Mutating a nanobody against the HicA toxin

The target was HicA, the toxin of a bacterial toxin-antitoxin system.

Target sequence: MVSTKHKKIYDKIFKDPITPIDWPKIESMLVALGAEVEETKGSGVSFFLNNVQANFHRPHPGNEAKRYVVKKLREFLTAAQVRFDSDDGGN

Starting nanobody, numbered sequentially along the chain: QVQLVESGGGLVQAGGSLRLSCAASGISVEDSVMAWYRQDPGKQRALVARINVFGQTYYDDSVKGRFTISRDNAKNTVHLQMNSLKPEDTAVYYCNAHDHDTLERYWGQGTQVTVSS

Predicted structure:
């Protein structure tokens, strides 16, 4: 189920201890949440979600987001007020 | 093969209402992030309303409380209910689909909304 795989990635971002997460799966989840994506020069990428912006570099070499990136993702999702556990009135 | 076709635009007096529709083919509205954007002459398209794959909605502050985005999964259609229209809502409105697996974005051809004072 589409929502189940993205919810797992979201939960992984917020779970301690932090483990590396596959960057393409993170990007897919951000888009599923409604993030707009803007490619910047080099490996740069910007996400815009709910009037919040965050700038990242796609992992190189490899494809895993590591501890620093996962912490930045927590901050971004928190600032954008993205949660999966909203009640009927919140959507 | 993907097509998005907007309808429901037109001329309306300030304070009036319009309902925009976006009929999708070749892509599932239920499994996509669906959005309405507006474009003013000489400007980039700006997000008006979005409904993500989880059913969560987001609205630009200028339309919050006046516009409502919704999906009809059975008809593979997205709507924008536009109430309490103002002259500044005048723009071309575009339906957008964003596929979260392929990351591809698809656009309709747009529908003109004109609000007279």
């Amino acid at each position: 189920m589409v929502s189940t795989k993205h919810k797992k990635i979201y939960d992984k971002i917020f779970k301690d201890p932090i483990t590396p997460i596959d960057w393409p799966k993170i990007e897919s989840m951000l888009v599923a949440l409604g993030a707009e994506v803007e490619e910047t020069k080099g490996s740069g990428v910007s996400f815009f979600l709910n009037n919040v912006q965050a700038n990242f570099h796609r992992p190189h070499p490899g494809n895993e987001a590591k501890r620093y990136v996962v912490k930045k993702l927590r901050e971004f999702l928190t600032a954008a007020q993205v949660r999966f556990d909203s009640d009927d009135g919140g959507n | 093969q993907v097509q998005l076709v907007e309808s429901g635009g037109g001329l309306v007096q300030a304070g009036g209402s319009l309902r925009l529709s976006c009929a999708a083919s070749g892509i599932s509205v239920e499994d996509s992030v669906m959005a309405w954007y507006r474009q003013d002459p000489g400007k980039q398209r700006a997000l008006v309303a979005r409904i993500n794959v989880f059913g969560q909605t987001y609205y630009d502050d200028s339309v919050k409380g006046r516009f409502t985005i919704s999906r009809d999964n059975a008809k593979n259609t997205v709507h924008l209910q536009m109430n309490s229209l103002k002259p500044e809502d005048t723009a071309v409105y575009y339906c957008n689909a964003h596929d979260h697996d392929t990351l591809e974005r698809y656009w309709g051809q747009g529908t003109q909304v004109t609000v007279s004072s």

Every structure and every effect on binding described here was predicted by computation rather than measured.

1. The first mutant, His100Ile in CDR3, came out behind the starting design in the prediction and was dropped. Isoleucine still touched the target's Val2, His6, Val31 and Ala32, but histidine's hydrogen bond to His6 was gone, as was a backbone hydrogen bond to target Ser28. Binder Asp31 gained a contact with target Val2. Nonpolar contact alone was apparently not enough at position 100.

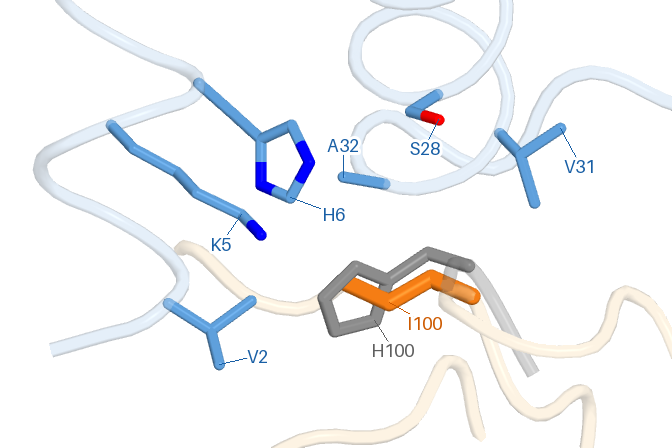
His100Ile is shown with the old side chain in gray, the new one in orange, and target Val2, His6, Ser28, Val31 and Ala32 in blue. These views use one predicted model apiece and draw its polar contacts as dashes; the discussion ignores those that don't recur across predictions.

2. Gly55Ala in CDR2 with Arg105Tyr in CDR3 underperformed in silico, so the starting sequence remained the working design. Arg105 had only grazed target Glu36, whereas tyrosine hydrogen-bonded to the backbone of target Val37. Position 55 made no lasting target contact either way. The contacts did not explain the loss, though the loop may have needed glycine's conformational freedom.

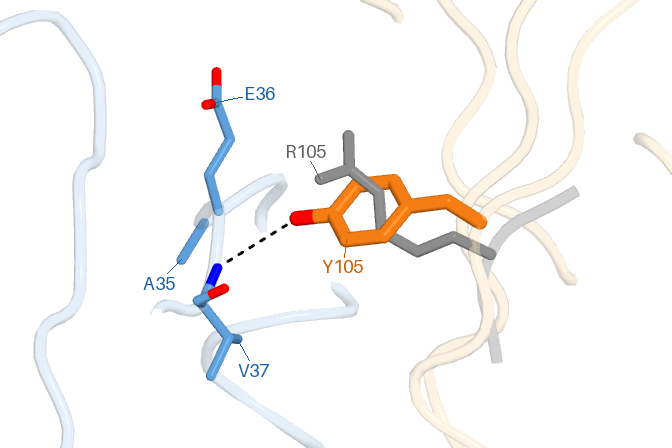
Arg105Tyr is shown beside target Ala35, Glu36 and Val37.

3. Tyr58Arg in CDR2 was predicted to be harmful and was not kept. Arginine lay against target Asn50, as tyrosine had, and added a hydrogen bond to target Asn51, while binder Val53 picked up target Val2. Despite those gains, a flexible, charged chain perhaps suited this spot less well than a flat aromatic ring.

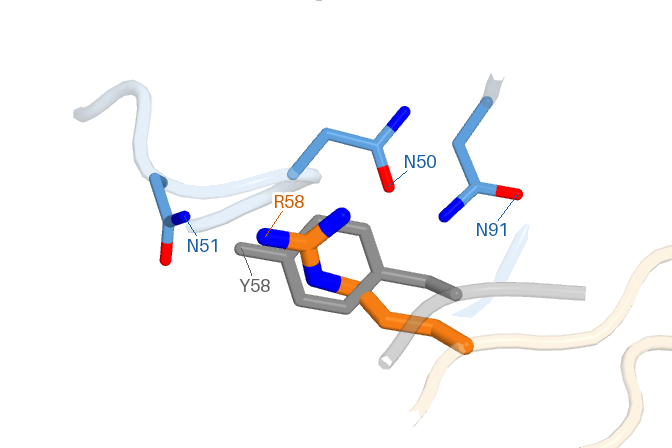
Tyr58Arg is shown with target Asn50, Asn51 and Asn91.

4. Ser32Tyr in CDR1 with His98Leu in CDR3 fell far behind in the prediction and was discarded. Ser32 had made no stable target contact, and His98 had rested on target Val31. The mutant could not be placed reliably on HicA, so there were no new contacts to interpret, and neither mutation could be singled out.

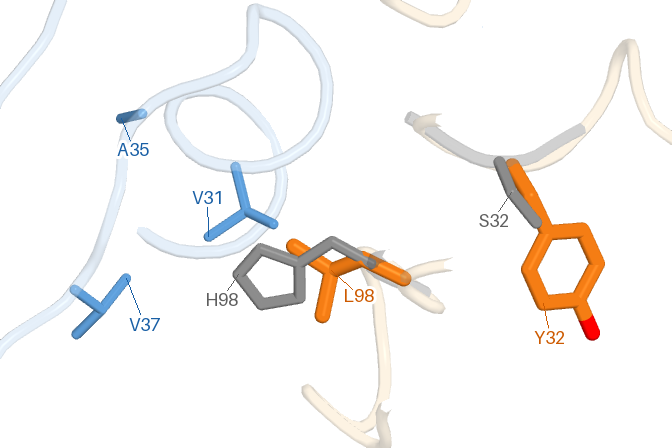
His98Leu and Ser32Tyr are shown with target Val31, Ala35 and Val37.

5. Val33Gly in CDR1 with Phe54Leu in CDR2 underperformed badly in silico and was dropped. Glycine lost valine's contacts with target Ala32 and Gly34. Phe54 had spanned target Ser3, His6, Ala32, Leu33 and Phe84, of which leucine reached only Leu33 and Phe84. Binder His100 also lost its packing against target His6. Shrinking two nonpolar side chains at once probably left the interface poorly filled.

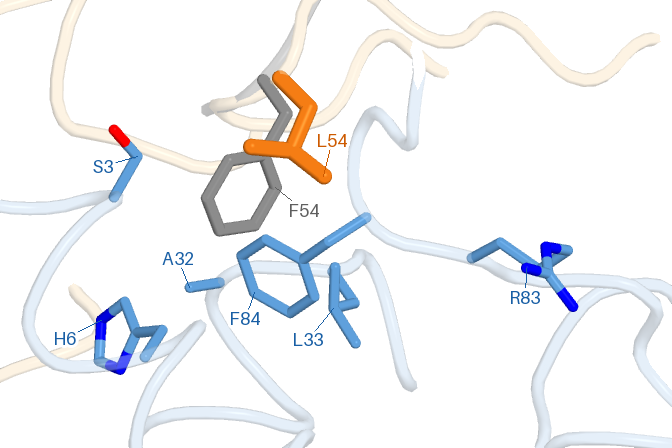
Phe54Leu is shown among target Ser3, His6, Ala32, Leu33 and Phe84.

6. Ser32Thr in CDR1 with Asp99Glu in CDR3 came out ahead in the prediction and became the working design. Before and after, position 32 had no consistent target contact and position 99 merely brushed target Val31. Elsewhere, binder Asp31 now met target Val2, and binder Phe54 reached target Lys7. These conservative mutations may have acted indirectly by adjusting the loops.

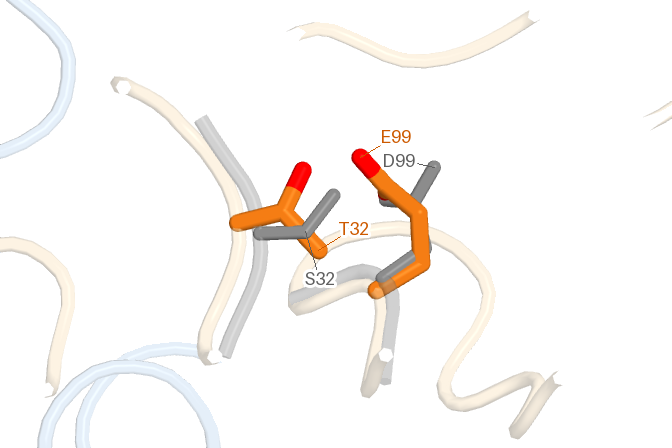
Asp99Glu and Ser32Thr are shown, with no target residue near enough to be drawn.

7. Tyr58Phe was predicted to be harmless but brought no gain, so tyrosine stayed. In the working design, Tyr58 both leaned on target Asn50 and hydrogen-bonded to target Asn51. Phenylalanine, lacking the hydroxyl, kept only the Asn50 contact. Together with the arginine result, this suggested that the ring mattered more than the hydrogen bond.

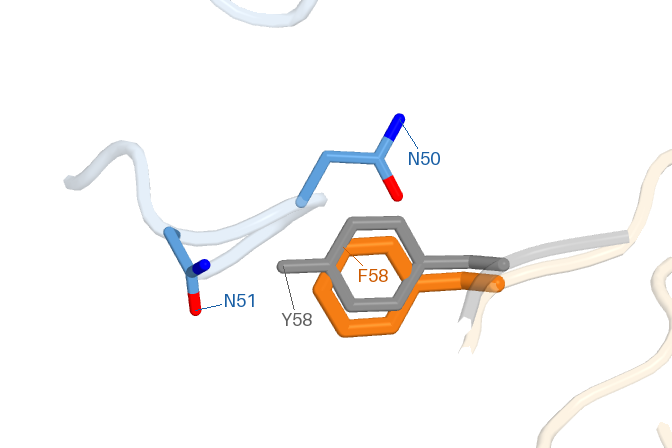
Tyr58Phe is shown next to target Asn50 and Asn51.

8. Asp101Tyr with Arg105Ile, both in CDR3, underperformed in silico and was set aside. Tyrosine exchanged aspartate's salt bridge with target Lys5 for contact with target Val2, and isoleucine lost arginine's faint touch on target Glu36. The recently gained contacts of binder Asp31 and Phe54 also disappeared. Losing the charge pair was a plausible cause, although it was not tested alone.

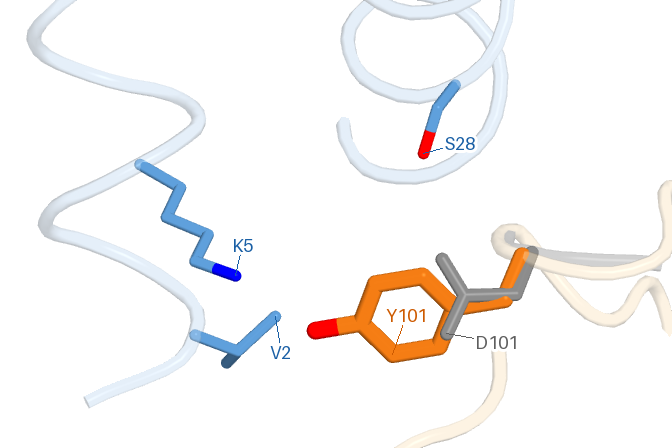
Asp101Tyr is shown with target Val2, Lys5 and Ser28.

9. Phe54Leu with His100Tyr came out about level in the prediction, leaving the working design unchanged. Leucine again reached only target Leu33 and Phe84. Tyr100 gave up the contact with target Val2 and the hydrogen bond to target His6, but lay along target Lys5, His6, Ser28, Val31 and Ala32 and, unlike isoleucine, preserved the backbone hydrogen bond to Ser28. Its broad ring may have offset the smaller leucine.

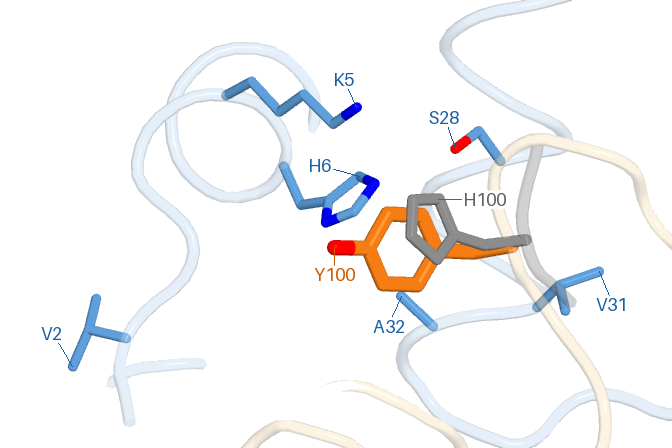
His100Tyr is shown among target Val2, Lys5, His6, Ser28, Val31 and Ala32.

10. The binder's Ser28Thr in CDR1, paired with Tyr58His, was predicted to be harmful, and neither was kept. Binder position 28 had no lasting target contact in either form. Histidine stayed against target Asn50 without bonding to target Asn51. Phenylalanine had lost that bond harmlessly, so the cost may have come from histidine's smaller, more polar ring, or indirectly from the threonine.

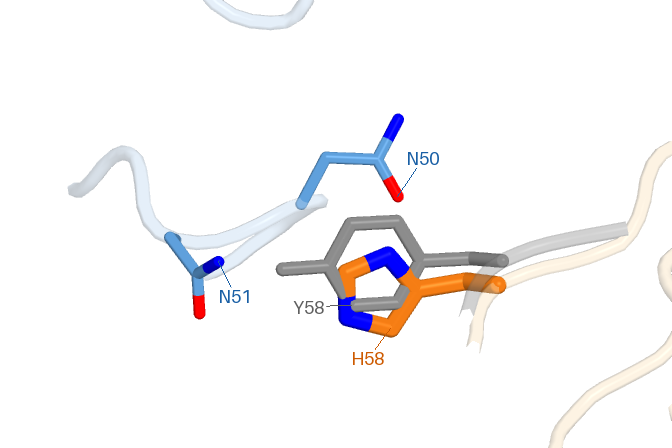
Tyr58His is shown beside target Asn50 and Asn51.

11. Phe54Met with Leu103Phe in CDR3 came out behind in the prediction and was dropped. Of the whole target patch that Phe54 had covered, methionine held only Phe84. Phe103 retained leucine's contacts with target Glu27 and Val31 and added target Ser28. The likelier liability was at position 54, where a flexible chain replaced a broad, rigid ring.

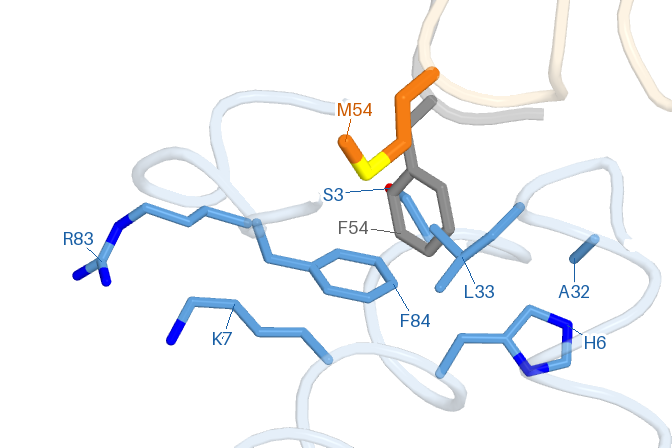
Phe54Met is shown among target Ser3, His6, Lys7, Ala32, Leu33 and Phe84.

12. Asp31Trp in CDR1 with Arg50Tyr in CDR2 underperformed by a wide margin in silico and was discarded. Position 31 still touched target Val2, and tyrosine, like arginine, met target Gly34 and hydrogen-bonded to target Asn50. Binder His100 gained a hydrogen bond to target Ser28, while binder Phe54 lost target Lys7. These modest shifts did not account for so large a drop.

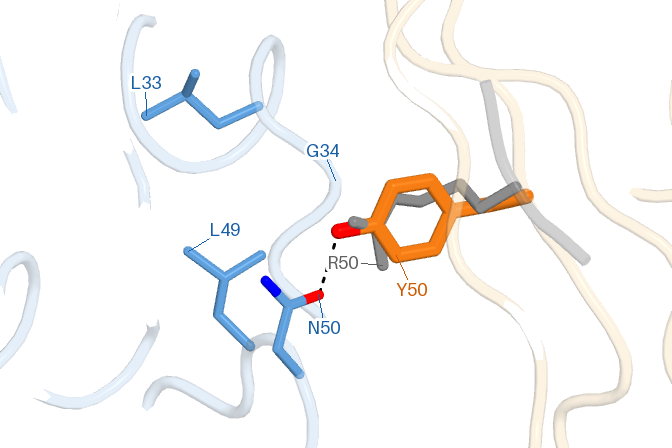
Arg50Tyr is shown with target Leu33, Gly34, Leu49 and Asn50.

13. Arg50Asn alone outperformed the working design in silico and was carried forward. Arginine had lain against target Gly34 and bonded to target Asn50; the binder's new asparagine instead hydrogen-bonded to the backbone of Gly34. Glycine leaves its backbone accessible, which may suit a short, neutral amide. The contacts of binder Asp31 with target Val2 and binder Phe54 with target Lys7 vanished, so neither seemed essential.

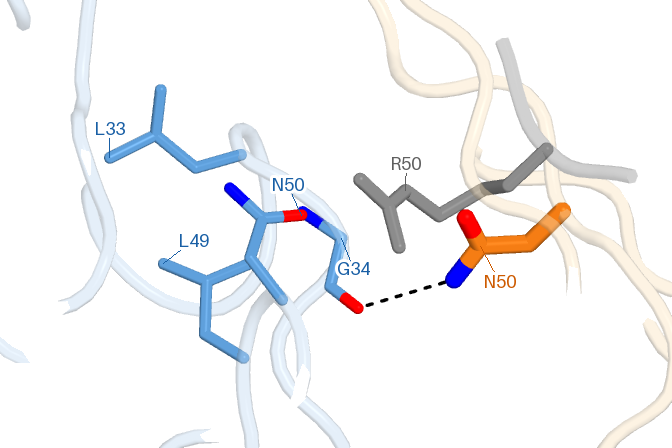
Arg50Asn is shown with target Leu33, Gly34, Leu49 and Asn50.

14. Gly55Ala with Tyr58Gln was predicted to be harmful and was not retained. Position 55 again made no sustained target contact. Tyr58 had rested against target Asn50 and Asn51 and bonded to the latter, whereas glutamine hydrogen-bonded to the backbones of target Gly34 and Asn50. The result fitted a preference for a ring at 58, but Gly55Ala had appeared in an earlier losing mutant and could have contributed.

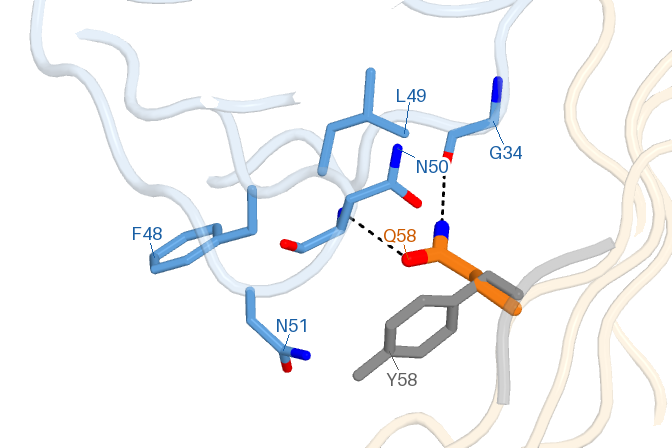
Tyr58Gln is shown with target Gly34, Phe48, Asn50 and Asn51.

15. Asn52Tyr with Phe54Trp, both in CDR2, came out far behind in the prediction and was dropped. Asn52 had touched target Leu33 and hydrogen-bonded to its backbone, while Phe54 had covered the adjoining patch. No dependable binding geometry emerged for the mutant. Enlarging both side chains may have overcrowded a snug site, though there were no contacts to confirm it.

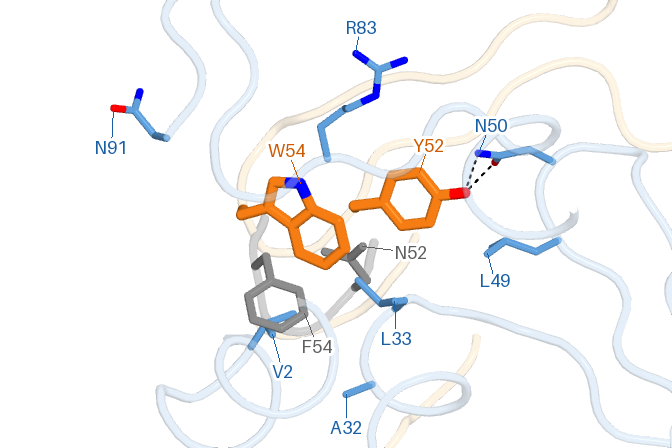
Phe54Trp and Asn52Tyr are shown with target Val2, Ala32, Leu33, Asn50 and Arg83.

16. Val33Leu with Tyr58Trp was predicted to be helpful and became the working design. Leucine kept valine's contact with target Gly34 and reached target Val31 in place of Ala32. Tryptophan still lay against target Asn50 and bonded to target Asn51, while its packing shifted from Asn51 to target Phe48. Both larger side chains plausibly buried more nonpolar surface, but their contributions could not be separated.

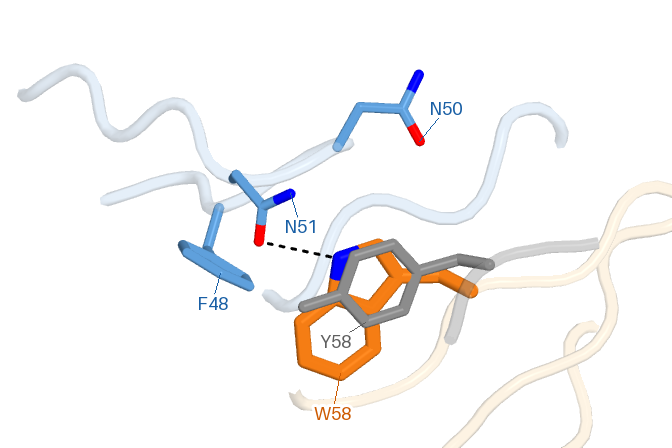
Tyr58Trp is shown beside target Phe48, Asn50 and Asn51.

That mutant was the best design overall. It carried Ser32Thr, Val33Leu, Arg50Asn, Tyr58Trp and Asp99Glu, and it came out far ahead of the start in the prediction, with a confidently modelled interface.

Final nanobody: QVQLVESGGGLVQAGGSLRLSCAASGISVEDTLMAWYRQDPGKQRALVANINVFGQTWYDDSVKGRFTISRDNAKNTVHLQMNSLKPEDTAVYYCNAHEHDTLERYWGQGTQVTVSS

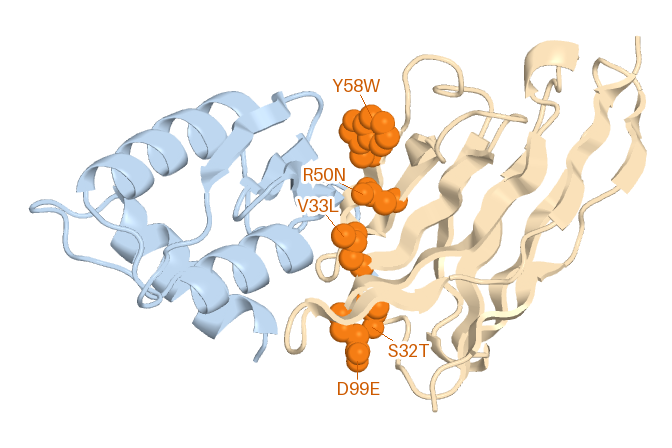
The final complex is shown with the target in pale blue, the binder in pale orange, and the side chains that differ from the start as orange spheres.

Against HicA, the predictions favored a binder that combined nonpolar cover with backbone hydrogen bonds along the target's Val31 to Gly34 stretch. Binder Asn50, Asn52 and Val53 bonded to the backbones of target Gly34, Leu33 and Ala32, respectively, while binder Leu33, His98 and Leu103 covered target Val31. In CDR2, they favored phenylalanine at 54, bridging the target's helices and its Phe84, and a sizeable aromatic ring at 58 against target Asn50.

In CDR3, the favored arrangement was a ring at 100 that preserved the backbone hydrogen bond to target Ser28, with aspartate at 101 facing target Lys5. Binder Tyr37 and Gln56 bonded to target Glu36 and the backbone of target Arg83, respectively, but were never varied.

The predictions disfavored isoleucine at binder position 100 and arginine at 58. With less certainty, since the mutations came in pairs, they also argued against histidine or glutamine at 58, replacing Gly55 or Asp101, shrinking 33 and 54 together, and adding bulky rings at 31, 32, 50 or 52. Extra hydrogen bonds alone did not ensure better predicted binding; the size and shape of the side chain seemed to matter as well.